# Reshaping a nanobody against a MarR-family regulator

The target was a MarR-family DNA-binding transcriptional regulator from Actinomycetes, possibly a single domain of it, and the binder was a nanobody. All structures and outcomes here came from predicted complexes and their scoring, not from measurement.

Target sequence: MTEPRWLDTEEMAAWNAFVEASNLVARRVEQQLREQAGLSHPQYEILVRLAAEPDGEMRMTELAQRVVTSKSGLTYQVTQLEKAGLVRRRNCDTDDRGVIAGLTDAGREKLREAAPGHVELVRANLIDVLSRDQLRVIAAGLGAVTRALRERP

Starting nanobody, numbered sequentially along the chain: QVQLVESGGGSAQPGGSLRLSCAVSGSLSRVVSVGWFRQAPGKQRELVARIGRTDGRTNYADSVKGRFTISRDNGWNTVYLQSNSLKPEDSAVYYCNVEIWRSPYVPDENYWGQGTQVTVSS

The predicted pose of the binder on its target:
Amino acid sequence: MTEPRWLDTEEMAAWNAFVEASNLVARRVEQQLREQAGLSHPQYEILVRLAAEPDGEMRMTELAQRVVTSKSGLTYQVTQLEKAGLVRRRNCDTDDRGVIAGLTDAGREKLREAAPGHVELVRANLIDVLSRDQLRVIAAGLGAVTRALRERP
Amino acid sequence: QVQLVESGGGSAQPGGSLRLSCAVSGSLSRVVSVGWFRQAPGKQRELVARIGRTDGRTNYADSVKGRFTISRDNGWNTVYLQSNSLKPEDSAVYYCNVEIWRSPYVPDENYWGQGTQVTVSS
Repeated sequence: MTEPRWLDTEEMAAWNAFVEASNLVARRVEQQLREQAGLSHPQYEILVRLAAEPDGEMRMTELAQRVVTSKSGLTYQVTQLEKAGLVRRRNCDTDDRGVIAGLTDAGREKLREAAPGHVELVRANLIDVLSRDQLRVIAAGLGAVTRALRERP
Repeated sequence: QVQLVESGGGSAQPGGSLRLSCAVSGSLSRVVSVGWFRQAPGKQRELVARIGRTDGRTNYADSVKGRFTISRDNGWNTVYLQSNSLKPEDSAVYYCNVEIWRSPYVPDENYWGQGTQVTVSS
């Protein structure tokens, strides 16, 4: 009557695989970024999202909406990146009093330096383990989950 | 897309100077740097100087440090290479380059001009 809709065997296997694989990969990503780039994973995400912008900058409020791994600690992480010279913050010059975070040239160089080792890690620990068909299913299935969660916080 | 046109090449005597210009047009979206490379006959193309899009951070090849200066106008319409104290070893075709970031999982894209010849008499 008040019981949840319990998972069946196939549903439980998919859930367990997702949780275990994502946690194991995330640990390896964090270790590689710290050892080879001196960055946490949340810090790396911030740099990548800024680099994707045409001018390498974004309002802090917009950045907060886009980040996944750094959402609750965004201001702290941006502060650490600014202390490291990889990001710069400024006040918006328009009527909006918002704060803009921007990538420095040193931040762009850090991304260039970090990319080869990061790509090798991603290949070794996920991409090269899977078939092409498995990659397509993961992109479609997890993509659907991401879209649903972004629409319904 | 980005278009690059070099000018200012020519002949110089040892110890002379040349100022190379690169006219840059098109979108500067996600540009990392603008720079100069050179290629002498029988050799690979090598970096000479680059200037970062955001802060103007510069990088020079060791072989030109103290002799060459890269700069740009405020609008990034033109990027310059002031080449002083020229040596016969500086003789090469000089290429303007734009580096554009795509993603953390692929190499940056590079766009090139057609080049301008610099010849320093031996």

The starting design lay across a mostly helical surface. CDR1 met the target's A52 and P54 through S29 and R30, and its R108 through V32. In CDR2, residues T54 to R57 gathered around the target's D105 with backbone hydrogen bonds. In CDR3, W101 and P104 rested on the target helix bearing V48, Y105 lay against the target's H118 and V119, and E99 formed a salt bridge with its R112.

## 1. E99R, P104F, Y105P and D108E

These CDR3 edits were predicted to bind far worse than the start, and the model could not place the nanobody reliably. E99R put a positive charge where an acid had paired with the target's R112, while P104F and Y105P altered the residues lying on its V48, H118 and V119. Repulsion and a distorted loop were both plausible, but no single edit could be blamed.

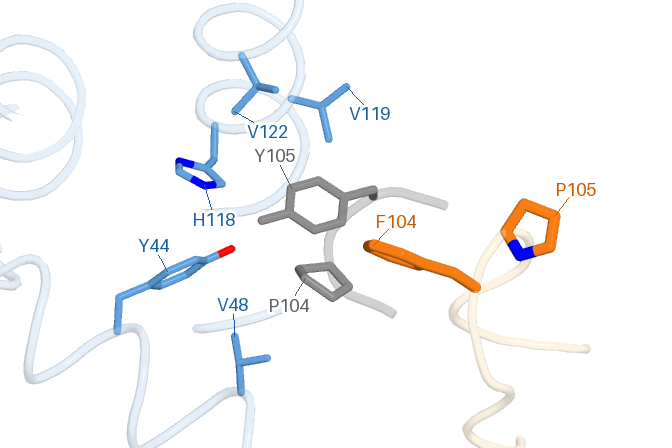
Y105P and P104F laid onto the earlier pose near the target's V48, H118 and V119, with old side chains gray, new ones orange and target residues blue. Only one of the repeated predictions is pictured each time, with dashes for its possible hydrogen bonds; some don't hold up in repeat predictions, and the text doesn't count them.

## 2. D108L

D108L in CDR3 was superior to the start by the score and was carried forward. The aspartate had only grazed the target's R112, whereas leucine packed against it, presumably using the arginine's aliphatic stem. The binder's R50 also gained a salt bridge to the target's E109, and W101 reached its L111. Some packing by S29, R30 and T54 was lost, so the gain may have reflected a wider resettling.

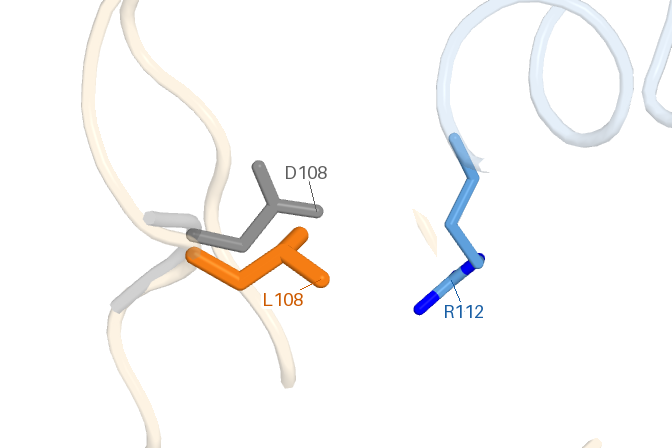
D108L beside the target's R112.

## 3. P104S

Replacing CDR3's P104 with serine was expected to hurt badly. In the best design so far, the proline sat against the target's V48, A51 and L111; serine merely brushed Y44, V48, A115 and V119. A small polar side chain was probably a poor match for this nonpolar patch, and the loop also lost proline's rigidity.

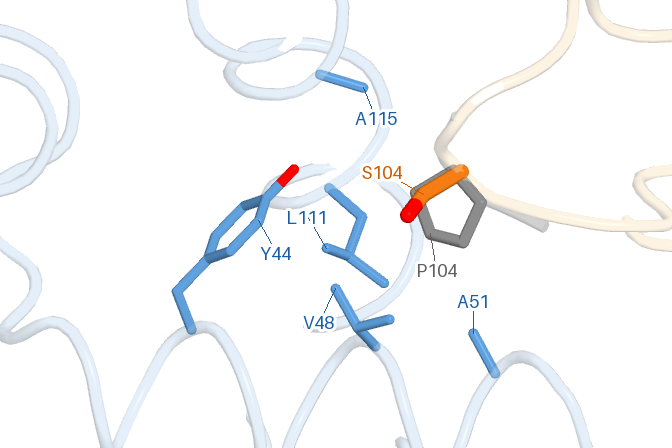
P104S among the target's Y44, V48, A51, L111 and A115.

## 4. V32D, R50H, G56R and W101Y

Together these edits were computed to be strongly unfavorable, leaving no dependable pose. The original residues spanned the interface: V32 on the target's R108, R50 paired with E109, G56 bonded to D105, and W101 on L111, R112 and A115. With so many supports changed at once, the cause could not be separated out.

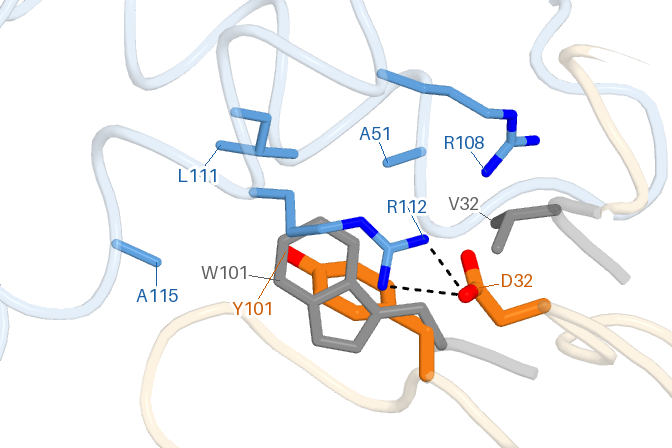
W101Y and V32D near the target's R108, L111, R112 and A115.

## 5. R30G, S33T, D55E and R57K

This design was far inferior by the score, and its placement was uncertain. In CDR1, R30 had hydrogen-bonded to the target's backbone at A52 and P54, while S33 scarcely reached R112. In CDR2, D55 and R57 had both held the target's D105. Those two substitutions preserved charge but changed shape, which may have mattered in a closely fitted loop.

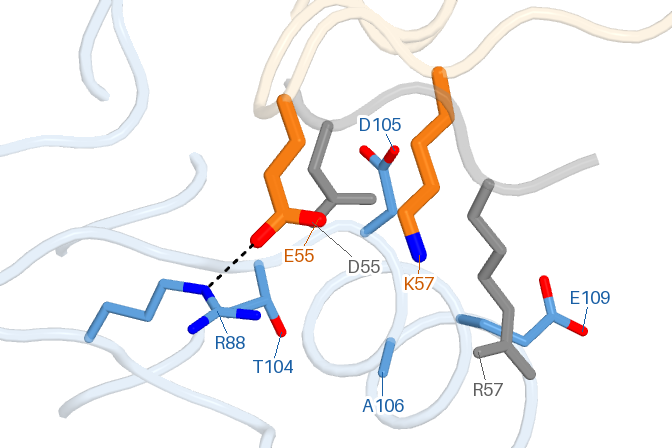
D55E and R57K around the target's D105 and A106.

## 6. W101F

With W101F in CDR3, the nanobody was predicted to bind worse. Tryptophan had covered the target's L111, R112 and A115, but phenylalanine lay on A51 and L111, and the binder's P104 lost its own packing on those two residues. The smaller ring apparently could not span the same surface and may have crowded out the proline.

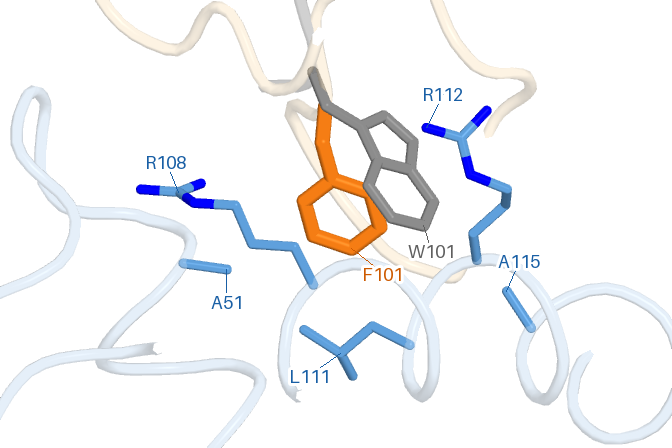
W101F beside the target's A51, L111, R112 and A115.

## 7. R57K

On its own, R57K in CDR2 was computed to be highly unfavorable. Lysine kept the backbone hydrogen bond to the target's D105 but lost arginine's packing on D105 and A106, and the salt bridge from the binder's R50 to the target's E109 disappeared. A positive charge was evidently not enough here; packing seemed to matter more.

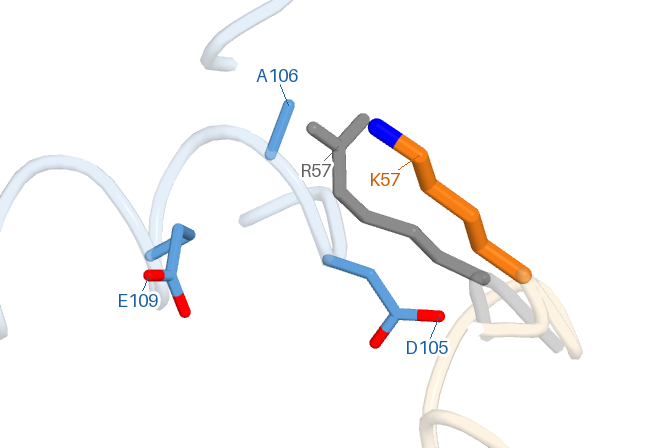
R57K near the target's D105, A106 and E109.

## 8. S29N, G52R, G56Y and L108W

This combination was expected to hurt severely, and no credible pose emerged. The binder's S29 had lightly touched the target's P54, G52 and G56 had lain by its D105, and L108 had rested on its R112. Large side chains in place of two CDR2 glycines could have caused crowding or strained the turn, though neither was tested alone in this design.

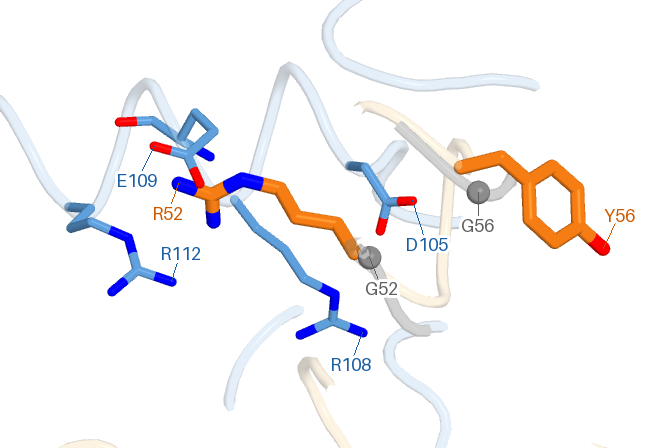
G52R and G56Y laid onto the earlier pose near the target's D105, R108, E109 and R112.

## 9. R57L

R57L was predicted to bind better and became part of the best design so far. Leucine kept both the backbone hydrogen bond to the target's D105 and the packing on D105 and A106, so the contacts alone did not explain the gain. Set beside the lysine result, it suggested that a compact nonpolar side chain could supply the packing without any need for charge.

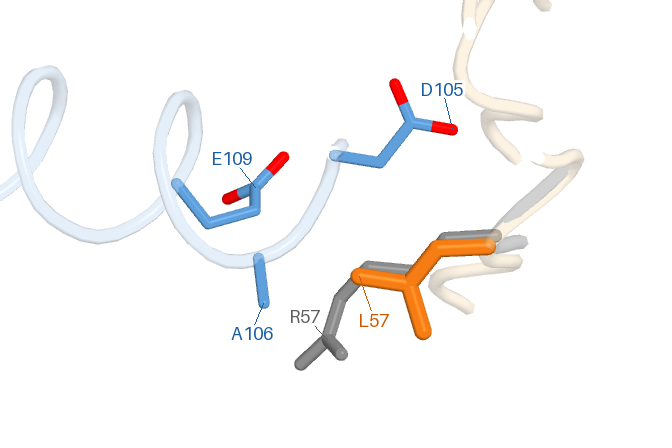
R57L near the target's D105, A106 and E109.

## 10. G52S

The single CDR2 edit G52S was far inferior by the score, with no trustworthy placement of the binder. Glycine had made only glancing contact with the target's D105, so little direct interaction was at stake. More likely, the position lacked room for a side chain, or the loop needed a backbone shape that glycine allowed.

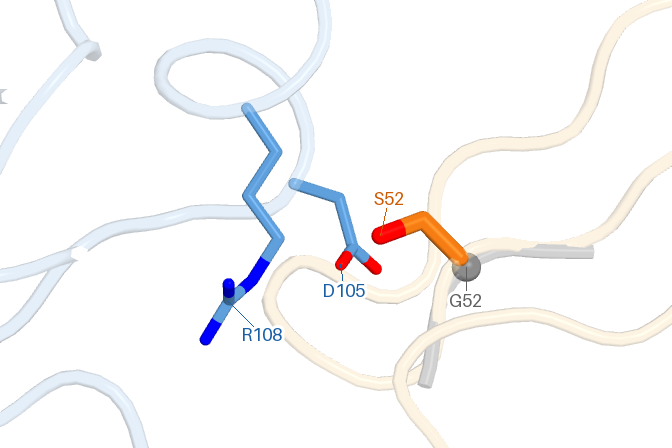
G52S laid onto the earlier pose beside the target's D105 and R108.

## 11. L108S

L108S in CDR3 was computed to be unfavorable. By now the leucine only skimmed the target's R112, and serine made no lasting contact. The binder's D55 gained a salt bridge to the target's R88, but P104 lost its packing on A51 and L111. The cost may therefore have been indirect, arising from how CDR3 settled in this sequence.

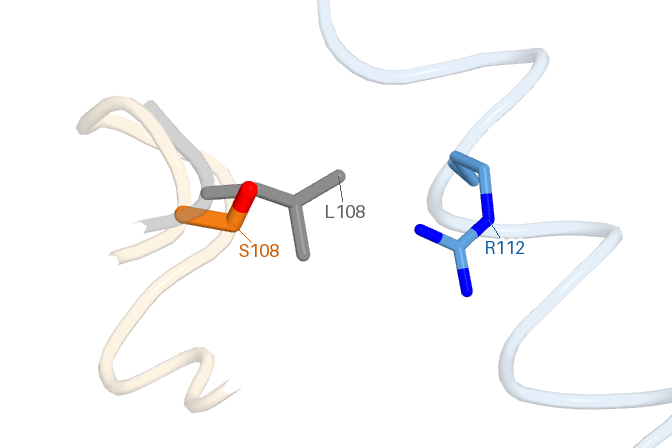
L108S near the target's R112.

## 12. R30G, V32T, S103N and L108S

This set was superior by the score, and all four edits were kept. In CDR1, G30 gave up arginine's hydrogen bonds to the target's A52 and P54, while T32 packed on its R108 as valine had. Neither N103 nor S108 held a steady contact.

The gains appeared elsewhere in CDR3. W101 added packing and a backbone hydrogen bond with the target's R108, and R102 came onto its A51, although P104 again left A51 and L111. No one edit could be credited, and the inclusion of L108S, unfavorable alone, suggested that the effects depended on one another.

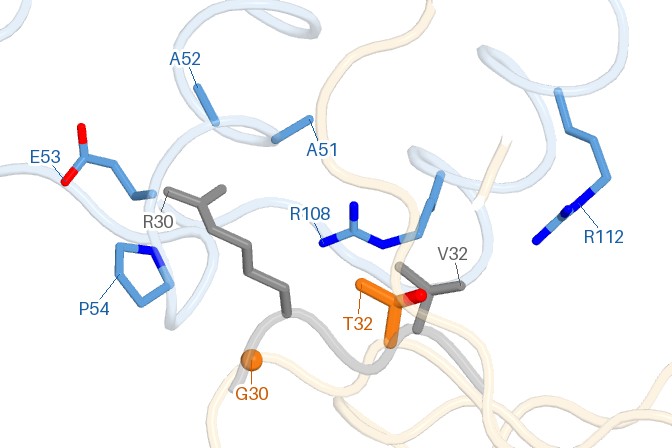
R30G and V32T near the target's A52, P54 and R108.

## 13. T32D

T32D in CDR1 left predicted binding about the same and was not adopted. Aspartate kept the packing on the target's R108 and added a salt bridge to it. However, W101 lost its hold on that arginine, and the binder's R102 shifted from the target's A51 to A52. The new charge pair seemed to trade one interaction with R108 for another.

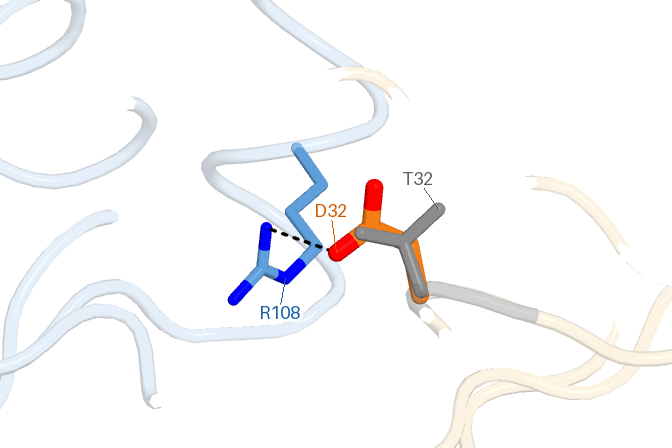
T32D beside the target's R108.

## 14. D55P

Proline in place of the binder's D55 was expected to hurt greatly. Despite their like charges, this aspartate had packed and hydrogen-bonded with the target's D105. Proline made no stable contact, and the binder's G56 and L57 lost their backbone bonds to D105 too. With no amide hydrogen and a constrained backbone, it probably disrupted the whole turn. New contacts from the binder's G30 and R53 did not compensate.

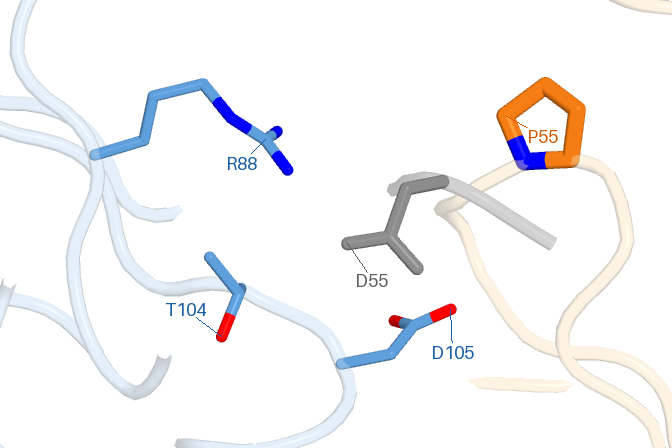
D55P near the target's R88, T104 and D105.

## 15. N59Y

N59Y in CDR2 was essentially level by the score, and asparagine stayed. It had packed on the target's E109, whereas tyrosine found no consistent partner. That contact probably contributed little.

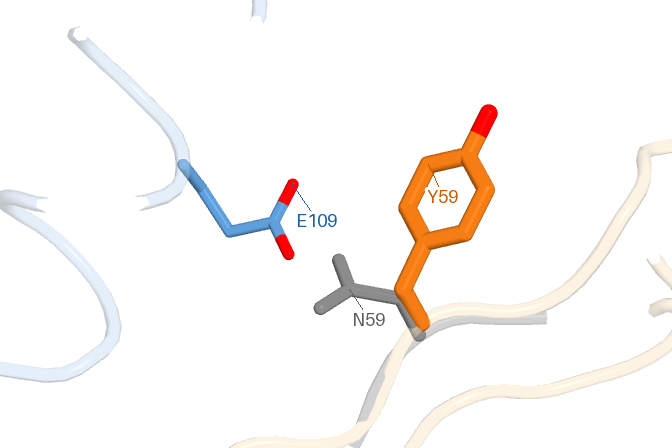
N59Y near the target's E109.

## 16. R50A, G56I, L57R and N59I

The design with these CDR2 edits was predicted to bind much worse, and its pose moved. R50 and N59 had engaged the target's E109, and G56 and L57 its D105; none of the replacements kept a steady contact. The binder's T54 also let go of D105, and T32 of the target's R108. Losing the CDR2 anchor plausibly drove the shift, though the edits' shares were unknown.

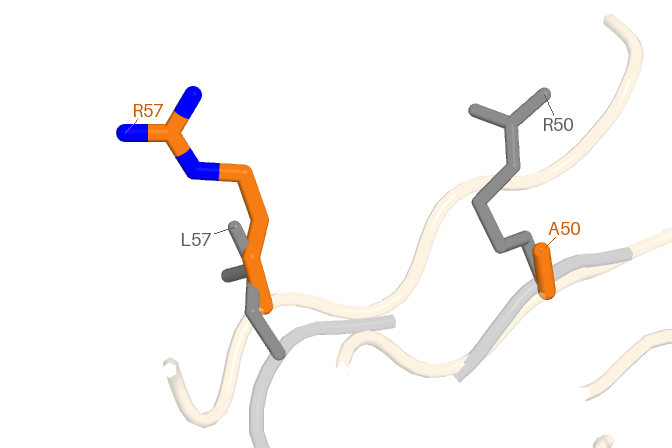
L57R and R50A, with the old binder laid onto the new pose and no target residue close enough to be drawn.

## 17. R50Y, D55E, N59Y and P104S

These edits were computed to be very unfavorable. The binder shifted, and the new residues at 50, 55 and 59 lost their predecessors' contacts with the target's D105, E109 and R112. S104 lay on the target's L111 instead of V48, and the binder's S27 and S29 bonded to the target's backbone at P54. P104S had already been costly alone, but the release of CDR2 probably contributed as well.

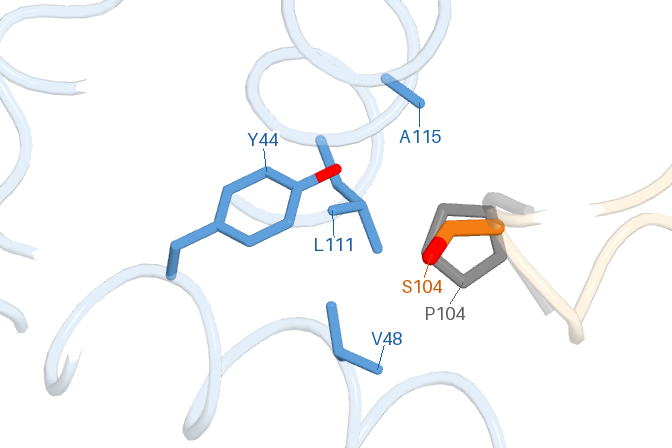
P104S among the target's Y44, V48, L111 and A115.

## 18. T54R, G56F, R102T and Y105L

This design was far inferior by the score to the best design so far. R54 gained a salt bridge to the target's E57, and both it and F56 kept backbone bonds to D105, but threonine's additional hydrogen bond to D105 was gone. T102 lacked arginine's bonds to the target's A52 backbone, and L105 packed on V119 where tyrosine had bonded to H118. These lost hydrogen bonds may together have outweighed the new charge pair.

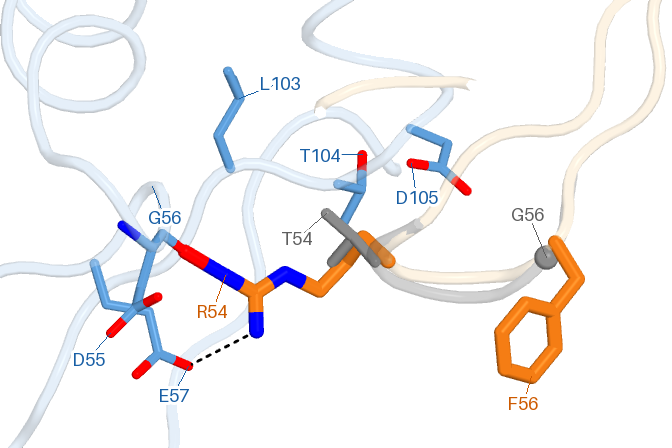
T54R and G56F near the target's D55, E57 and D105.

## What the target wanted

The best overall was design 12, which differed from the start by R30G, V32T, R57L, S103N and D108S. It was predicted to bind far better than the starting nanobody, with a confidently modelled interface.

Final sequence: QVQLVESGGGSAQPGGSLRLSCAVSGSLSGVTSVGWFRQAPGKQRELVARIGRTDGLTNYADSVKGRFTISRDNGWNTVYLQSNSLKPEDSAVYYCNVEIWRNPYVPSENYWGQGTQVTVSS

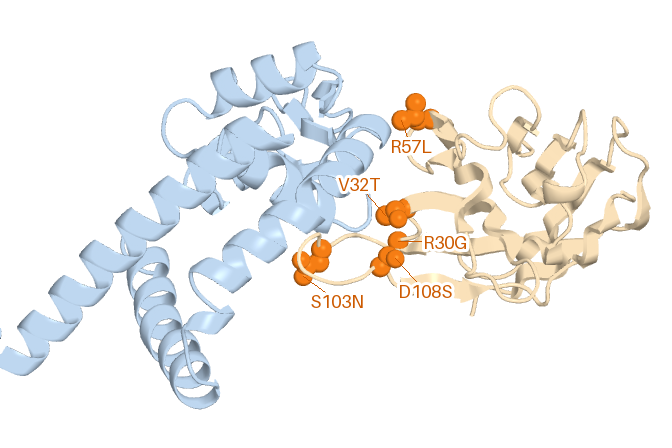
The final complex, with the target pale blue, the binder pale orange and the side chains that differ from the start shown as orange spheres.

The predictions favored an intact CDR2 turn around the target's D105, made of the binder's T54, D55, G56 and L57, with glycine at 52. At 57, leucine was preferred to arginine, and arginine to lysine. The binder's R50 and E99 supplied salt bridges to the target's E109 and R112, although neither was tested alone.

In CDR3, the models favored a broad tryptophan at 101 over the target's R108, L111, R112 and A115, and a nonpolar proline at 104 against its V48. R102 and Y105 added hydrogen bonds to the target's A52 and H118, with less certain individual value. Positions 32 and 59 tolerated change, and the preference at 108 depended on context.

The predictions argued against adding a side chain at 52, placing proline at 55, shrinking the ring at 101 or putting serine at 104. Extra salt bridges brought no predicted gain when they came at the expense of existing packing and backbone hydrogen bonds.